# Fitting a helical minibinder to a DUF1311 protein

How do you grip a surface where greasy side chains sit among charges and exposed backbone? This site on a DUF1311 domain-containing protein from Paracoccaceae has leucines and an isoleucine on loops, flanked by acidic and basic residues. A binder must compensate for the water it strips from any polar group.

Target sequence: MRFSLAICLAVLPALPLQAASCGVDLAAVEARIAELEGRYSLILSDIGCDLPQLDAHQLMCTAAETPGDDLWRMGRLDDLAWVYAVENATGQEVDLINPPRDEAFIAARDACTDAACLCSVLTEHTNASLGGTSPYPQ

Starting minibinder, 70 residues: NIILDAYIIIIEYYLDRNDLEEAAKFLRKYIKEFVYLKDNGLLSPEDKAYYKDKGHYLIRRYQRLKAASQ

This is the structural model for those sequences.
């Protein structure tokens, strides 16, 4: 009489990775953020996440809480990129506690009702601000 | 860091009294000192994170008070 002990290893299904909203090169985004945060690390977003009222703000704030979602970090890069672009264009130091805002961009961003709109508006504005040093395809 | 800690105390004092002009003055001094210390390698990684978070908190307080005064 042969005793065969068959050990059945339970194969856990791989948990699906959360898809990023925009599908950008997030490592390149983070690298560019790190470069700009040398000077601009204390710049703050105008988006508050305590009680976001607009669809656009809710989408951005949800992305901030979602591992692997690129949208919030793309917002951070755009905040830094704009201030960098203003300093380059004017040759003057910006007020980092009252930073210049691009009101036309903010209006376009805040009119978005889905992630695809935010992806488009953010990539276009960051590309305009950083030109050839933007991490996005142009 | 003794200098950044002194600025924090001064900034909080003026924010508590809604003296936004003086709070802004010392916030700008805080930012310049923080950047100087980072550029010269004079902050540990833990201190960089701490003073970044503290700076964000104080600037956000300032901005909220400024918005409320308009």
């Amino acid at each position: 009489m042969r005793f065969s002990l068959a050990i059945c290893l339970a194969v856990l299904p791989a948990l699906p990775l959360q898809a990023a909203s925009c599908g950008v090169d997030l490592a390149a985004v983070e690298a560019r953020i790190a470069e700009l945060e040398g000077r601009y690390s204390l710049i703050l977003s105008d988006i508050g996440c305590d009680l976001p009222q607009l669809d656009a703000h809710q989408l951005m704030c949800t992305a901030a809480e979602t591992p692997g979602d690129d949208l919030w970090r793309m917002g951070r890069l755009d905040d830094l990129a704009w201030v960098y672009a203003v300093e380059n264009a004017t040759g003057q130091e910006v007020d980092l506690i009252n930073p210049p805002r691009d009101e036309a961009f903010i209006a376009a961003r805040d009119a978005c009702t889905d992630a695809a709109c935010l992806c488009s508006v953010l990539t276009e504005h960051t590309n305009a601000s950083l030109g050839g040093t933007s991490p996005y395809p142009q | 860091n003794i200098i950044l800690d002194a600025y924090i105390i001064i900034i909080e004092y003026y924010l508590d009294r809604n003296d936004l002009e003086e709070a802004a003055k010392f916030l700008r001094k805080y930012i310049k000192e923080f950047v100087y210390l980072k550029d010269n390698g004079l902050l540990s990684p833990e201190d960089k994170a701490y003073y970044k978070d503290k700076g964000h908190y104080l600037i956000r307080r300032y901005q909220r008070l400024k918005a409320a005064s308009q």

Every structure and outcome here is computed, and none comes from measurement. Each step modifies the working design, the best one so far. Target residues are marked as such, and all others belong to the binder.

## 1. Leu27Tyr + Arg28Met + Gln63Ala

On helix 2, Leu27 and Arg28 rest against target Ile97, and Arg28 pairs with target Asp95. Gln63, on helix 3, hydrogen-bonds to that isoleucine's backbone. What happens when all three change?

Result: The substitutions are predicted to be very damaging and are dropped. No reliable pose emerges, so the cause is uncertain.

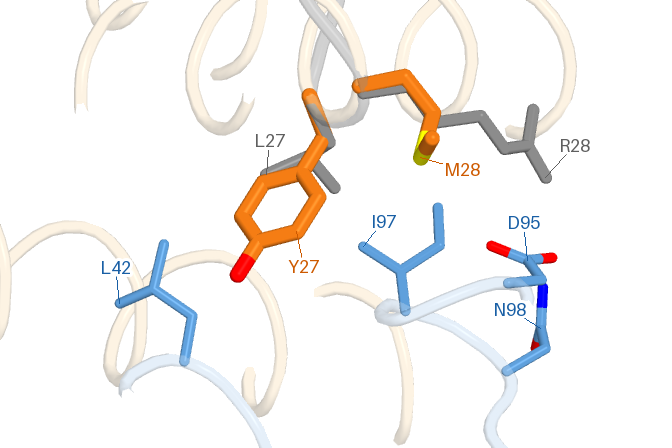
Arg28Met and Leu27Tyr overlaid on the earlier pose, with old side chains gray, new ones orange, and target Leu42, Asp95, Ile97 and Asn98 blue. Dashes in these pictures mark polar contacts in a single prediction; only those that persist from model to model count as bonds in the text.

## 2. Lys38Gln + Lys66Ala

Lys38 hydrogen-bonds to target Ser41 and the backbone of target Glu37 and Gly38, while Lys66 touches target Asn98. How do neutral replacements fare?

Result: They are predicted to be tolerated, without gain, and are not kept. Gln38 still bonds to target Gly38 and Ser41, while Ala66 loses contact. Neither charge seems essential.

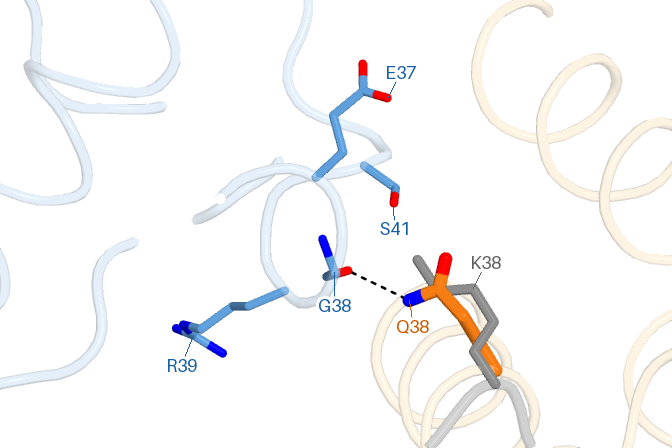
Lys38Gln beside target Glu37, Gly38, Arg39 and Ser41.

## 3. Lys52Arg + His56Arg

On helix 3, Lys52 pairs with target Glu37 near target Arg76. His56 bonds to the backbone of target Ser41 and covers target Leu42 and Leu44. What do arginines do here?

Result: The predicted effect is positive, and both join the working design. Arg56 keeps the histidine's contacts and takes over the salt bridge, despite nearby target Arg76, while Arg52 lies against target Ser41. Arginine's length probably lets one residue combine packing with charge pairing.

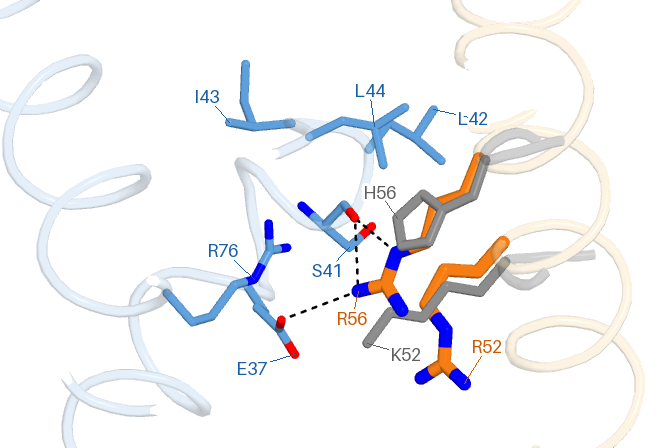
His56Arg and Lys52Arg with target Glu37, Ser41, Leu42, Leu44 and Arg76.

## 4. Leu27Ile + Arg28Val

Both original residues touch target Ile97, and Arg28 bridges to target Asp95. Do beta-branched side chains suit these positions?

Result: The pair is predicted to weaken binding sharply and is discarded. Ile27 maintains its packing, but Val28 only grazes target Ile97 and cannot form the salt bridge. Beta-branching may also destabilize the helix.

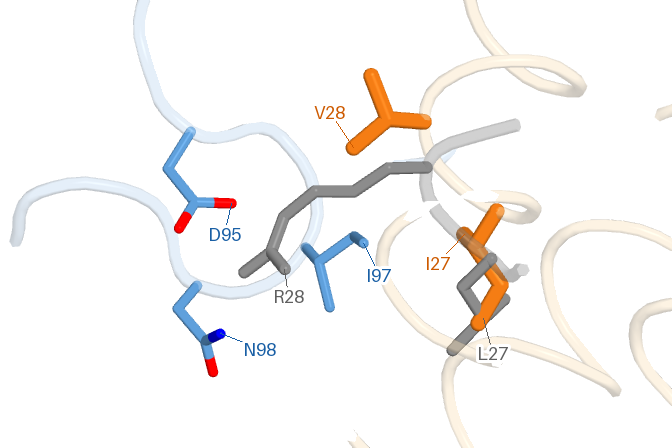
Arg28Val and Leu27Ile near target Asp95, Ile97 and Asn98.

## 5. Arg52Lys + Gln63Arg

Arg52 leans on target Ser41, and Gln63 bonds to the backbone of target Ile97. What follows from replacing them?

Result: The predicted effect is strongly negative, so the working design stands. Arg63 retains the backbone bond, but Lys52 claims target Glu37 at Arg56's expense, and Arg64 loses its salt bridge to target Asp50. Either loss could matter.

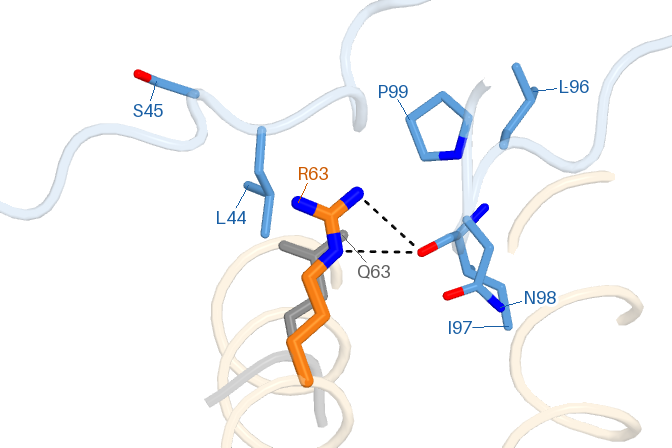
Gln63Arg with target Leu44, Ile97 and Asn98.

## 6. Ala24Arg + Arg52Lys

Ala24, on helix 2, just brushes target Ile97. What if it grows while Arg52, against target Ser41, becomes lysine?

Result: This is predicted to be very harmful and is set aside. Arg24 pairs with target Asp95 as Arg28 loses its contacts. Lys52 again displaces Arg56 from target Glu37, suggesting that it matters which residue holds this acid.

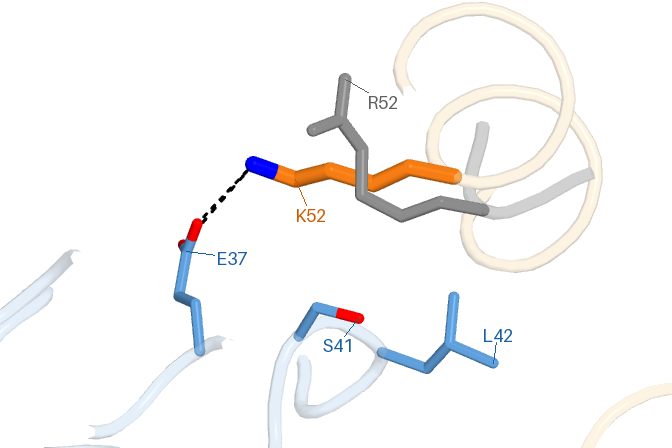
Arg52Lys beside target Glu37, Ser41 and Leu42.

## 7. Arg56Leu + Tyr62Leu

Arg56 engages target Glu37, Ser41, Leu42 and Leu44, while Tyr62 sits against target Ile97. Can leucines do these jobs?

Result: They are predicted to be highly damaging and are not adopted. The model finds no dependable pose. Leucine's inability to make arginine's polar bonds is one plausible cause.

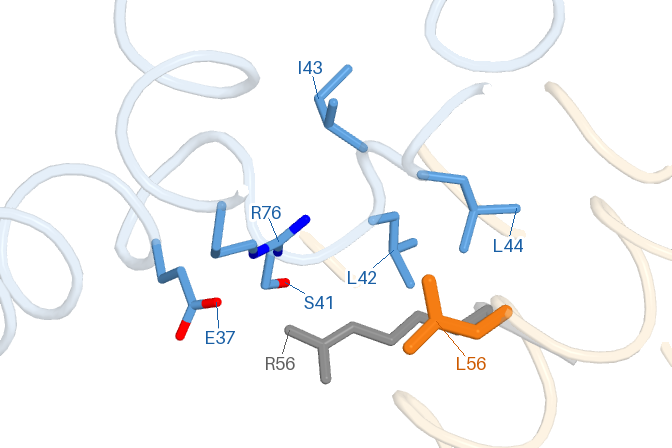
Arg56Leu among target Glu37, Ser41, Leu42 and Leu44.

## 8. Val35Phe + Gln63Arg + Lys66Gln

Val35, on helix 2, has no lasting target contact. Gln63 bonds to the backbone of target Ile97, and Lys66 now bonds to target Asn98. How does this trio fare?

Result: It is predicted to strengthen binding and is carried forward. Phe35 reaches target Arg39, Leu42 and Leu96, while Arg63 and Gln66 preserve the hydrogen bonds. Ile31 gains target Ile97, though Phe34 leaves target Leu42. The new aromatic packing probably helps, but it is not tested alone.

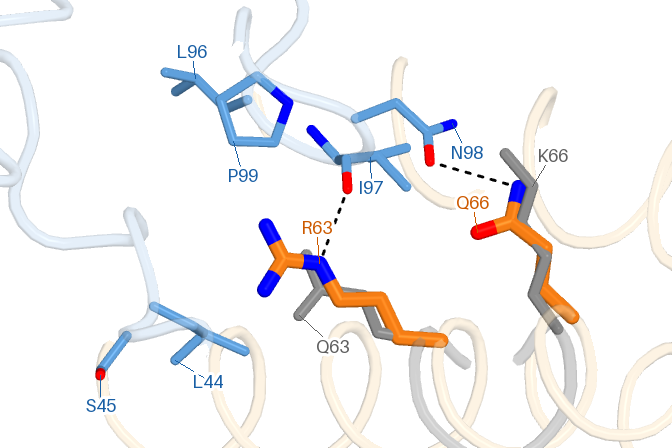
Gln63Arg and Lys66Gln near target Leu44, Ile97 and Asn98.

## 9. Lys38Phe + Ile59Tyr

Lys38 bonds to the backbone of target Gly38, and Ile59 rests on target Leu42 and Leu44. What do aromatic rings bring here?

Result: Binding is predicted to weaken greatly, and neither stays. With no trustworthy pose, crowding at position 59 and a lost hydrogen bond at 38 are only guesses.

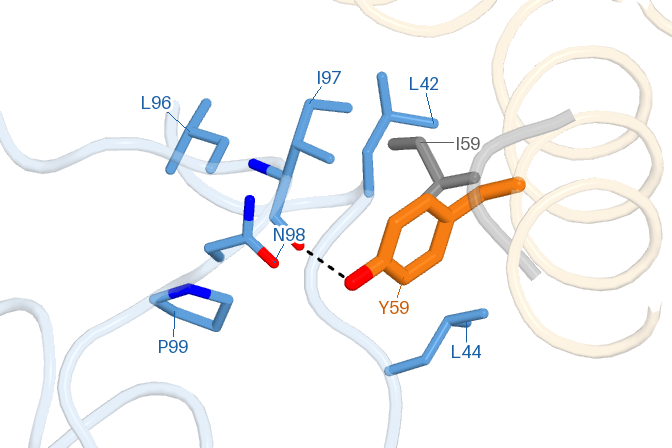
Ile59Tyr with target Leu42, Leu44, Leu96 and Ile97.

## 10. Lys29Ile + Ala49Lys

Neither Lys29 on helix 2 nor Ala49 on helix 3 consistently touches the target. Does changing them matter?

Result: The pair is predicted to be harmless but no improvement, leaving the working design unchanged. The replacements also make no lasting contact, which likely explains it.

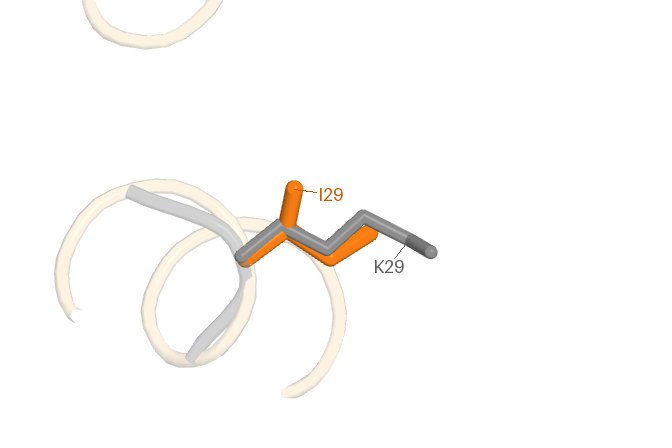
Lys29Ile, with no target residue close enough to draw.

## 11. Arg28Phe + Arg56Tyr

These arginines pair with target Asp95 and Glu37 respectively, and both lie on hydrophobic side chains. Can aromatics stand in?

Result: A large negative effect is predicted, so both arginines remain. The variant cannot be placed with confidence, perhaps because neither ring can supply a salt bridge.

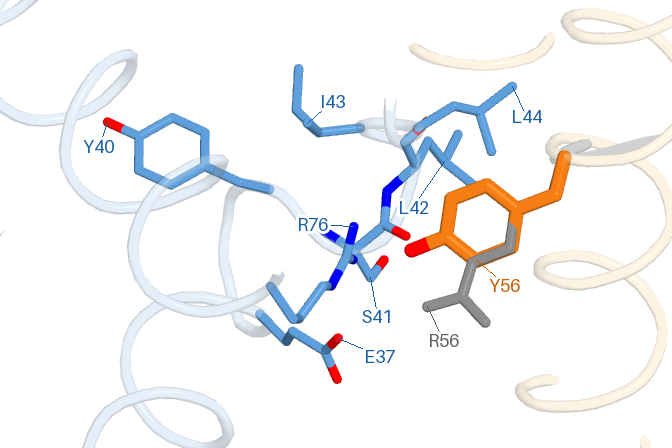
Arg56Tyr overlaid on the earlier pose, near target Glu37, Ser41, Leu42 and Leu44.

## 12. Ile59Met + Arg63Lys

Ile59 covers target Leu42 and Leu44, and Arg63 bonds to the backbone of target Ile97. What about chemically similar replacements?

Result: They are predicted to be harmful and are dropped. Met59 trades target Leu42 for Ile97, and Arg60 leaves target Leu44. Lys63 keeps the backbone bond and adds one to target Asn98, which apparently does not offset the altered packing.

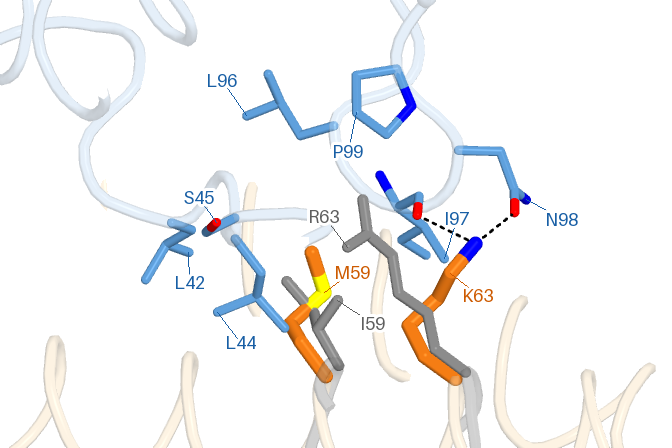
Ile59Met and Arg63Lys with target Leu42, Leu44, Ile97 and Asn98.

## 13. Ala24Lys + Arg60Tyr

Ala24 scarcely reaches target Ile97, while Arg60 lies against target Leu44. What changes with lysine and tyrosine?

Result: The pair is predicted to be advantageous and enters the working design. Lys24 takes over Arg28's salt bridge to target Asp95 and its packing against target Ile97, and adds a hydrogen bond to target Asn98. Phe34 regains target Leu42. Tyr60 only skims target Leu44 and Asp50, so Lys24 seems the likelier contributor.

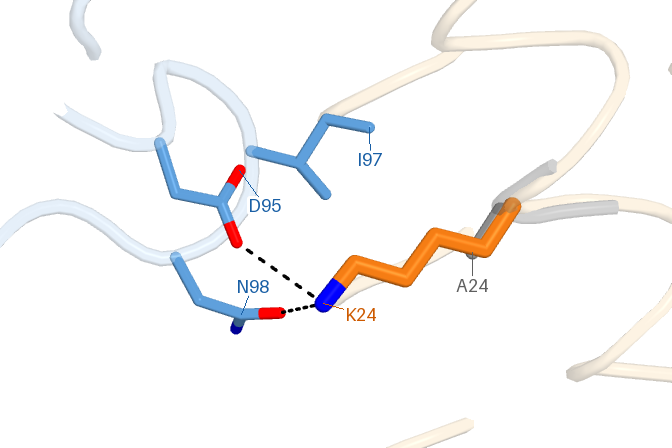
Ala24Lys beside target Asp95, Ile97 and Asn98.

## 14. Glu33Tyr + Phe35Lys + Gln66Lys

Glu33 has no stable target contact, Phe35 nestles against target Arg39, Leu42 and Leu96, and Gln66 bonds to target Asn98. How does the interface respond?

Result: The set is predicted to be severely damaging and is discarded. Lys35 gives up the ring's packing and sits near target Arg39, which probably repels it. Lys66 hardly meets target Asn98, and Lys24 loses its contacts.

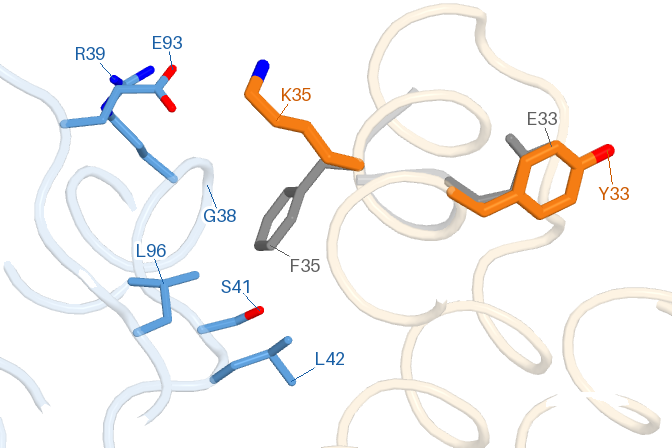
Phe35Lys and Glu33Tyr with target Arg39, Leu42 and Leu96.

## 15. Lys24Leu + Ile59Ser

Lys24 engages target Asp95, Ile97 and Asn98, and Ile59 now spans target Leu42, Leu44 and Ile97. What if the polar position turns greasy and the greasy one polar?

Result: The predicted effect is strongly negative, and neither is kept. Leu24 retains only the packing, and Ser59 makes just glancing contact. Arg28 recovers target Asp95, seemingly too little to make up for lost hydrophobic cover and hydrogen bonds.

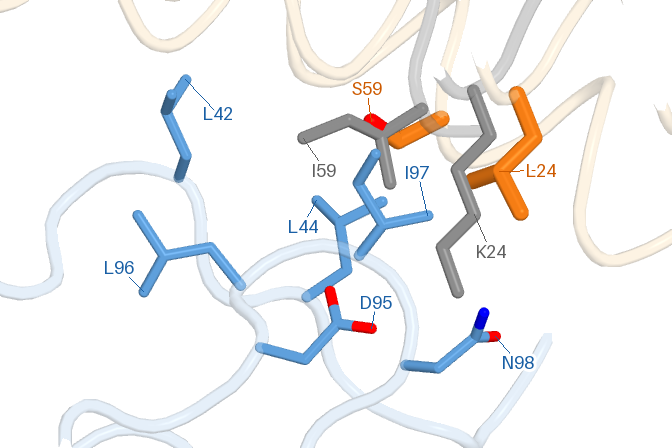
Lys24Leu and Ile59Ser near target Leu42, Leu44, Asp95 and Ile97.

## 16. Lys24Ala + Phe35Lys

Lys24 holds the loop around target Asp95, and Phe35 meets target Arg39, Leu42 and Leu96. What does relocating the lysine do?

Result: It is predicted to weaken binding greatly, so the working design stands. Arg28 partly fills in for Lys24, but Lys35 again faces target Arg39. Lost packing and charge repulsion are the likely costs.

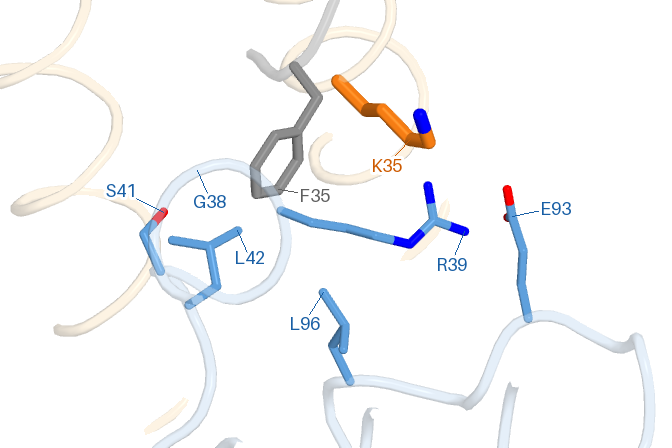
Phe35Lys beside target Arg39, Leu42 and Leu96.

## 17. Phe35Leu + Arg63Lys

Phe35 covers target Arg39, Leu42 and Leu96, while Arg63 bonds to the backbone of target Ile97. How do smaller relatives compare?

Result: They are predicted to be harmful and are not retained. Leu35 makes only faint contact and misses target Leu42, as does Ile59. Lys63 adds a bond to target Asn98 while Lys24 and Gln66 lose theirs. Leucine may be too small, though Lys63 also features in step 12's decline.

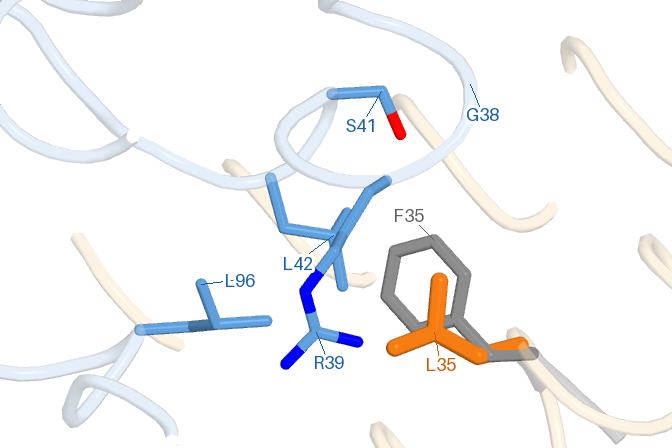
Phe35Leu with target Gly38, Arg39, Leu42 and Leu96.

## What this target wants

The best design comes from step 13 and carries Ala24Lys + Val35Phe + Lys52Arg + His56Arg + Arg60Tyr + Gln63Arg + Lys66Gln. It is predicted to be far better than the start, with a confidently modelled interface.

Final sequence: NIILDAYIIIIEYYLDRNDLEEAKKFLRKYIKEFFYLKDNGLLSPEDKAYYRDKGRYLIYRYRRLQAASQ

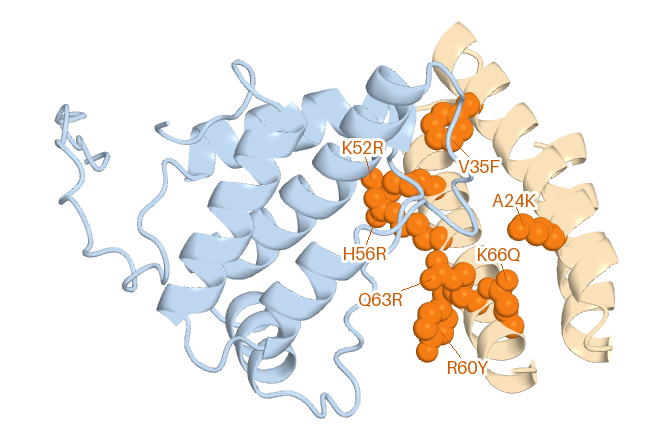
The final complex, with the target pale blue, the binder pale orange and substituted side chains as orange spheres.

The predictions favor a hydrophobic center over target Leu42, Leu44, Leu96 and Ile97, supplied by Leu27, Ile31, Phe34, Phe35, Ile59 and Tyr62. A ring appears to suit position 35, and a medium-sized branched side chain position 59.

Around that center they favor long polar side chains. Lys24 pairs with target Asp95, and Arg56, accompanied by Arg52, pairs with target Glu37. Donors at 38 and 63 meet the target backbone, and Gln66 meets target Asn98.

Because substitutions come in groups, individual blame remains an inference. Still, the predictions argue against lysine at 35, 52 or 63, against replacing Ile59 or Arg56, and against leaving target Asp95 without a positive partner.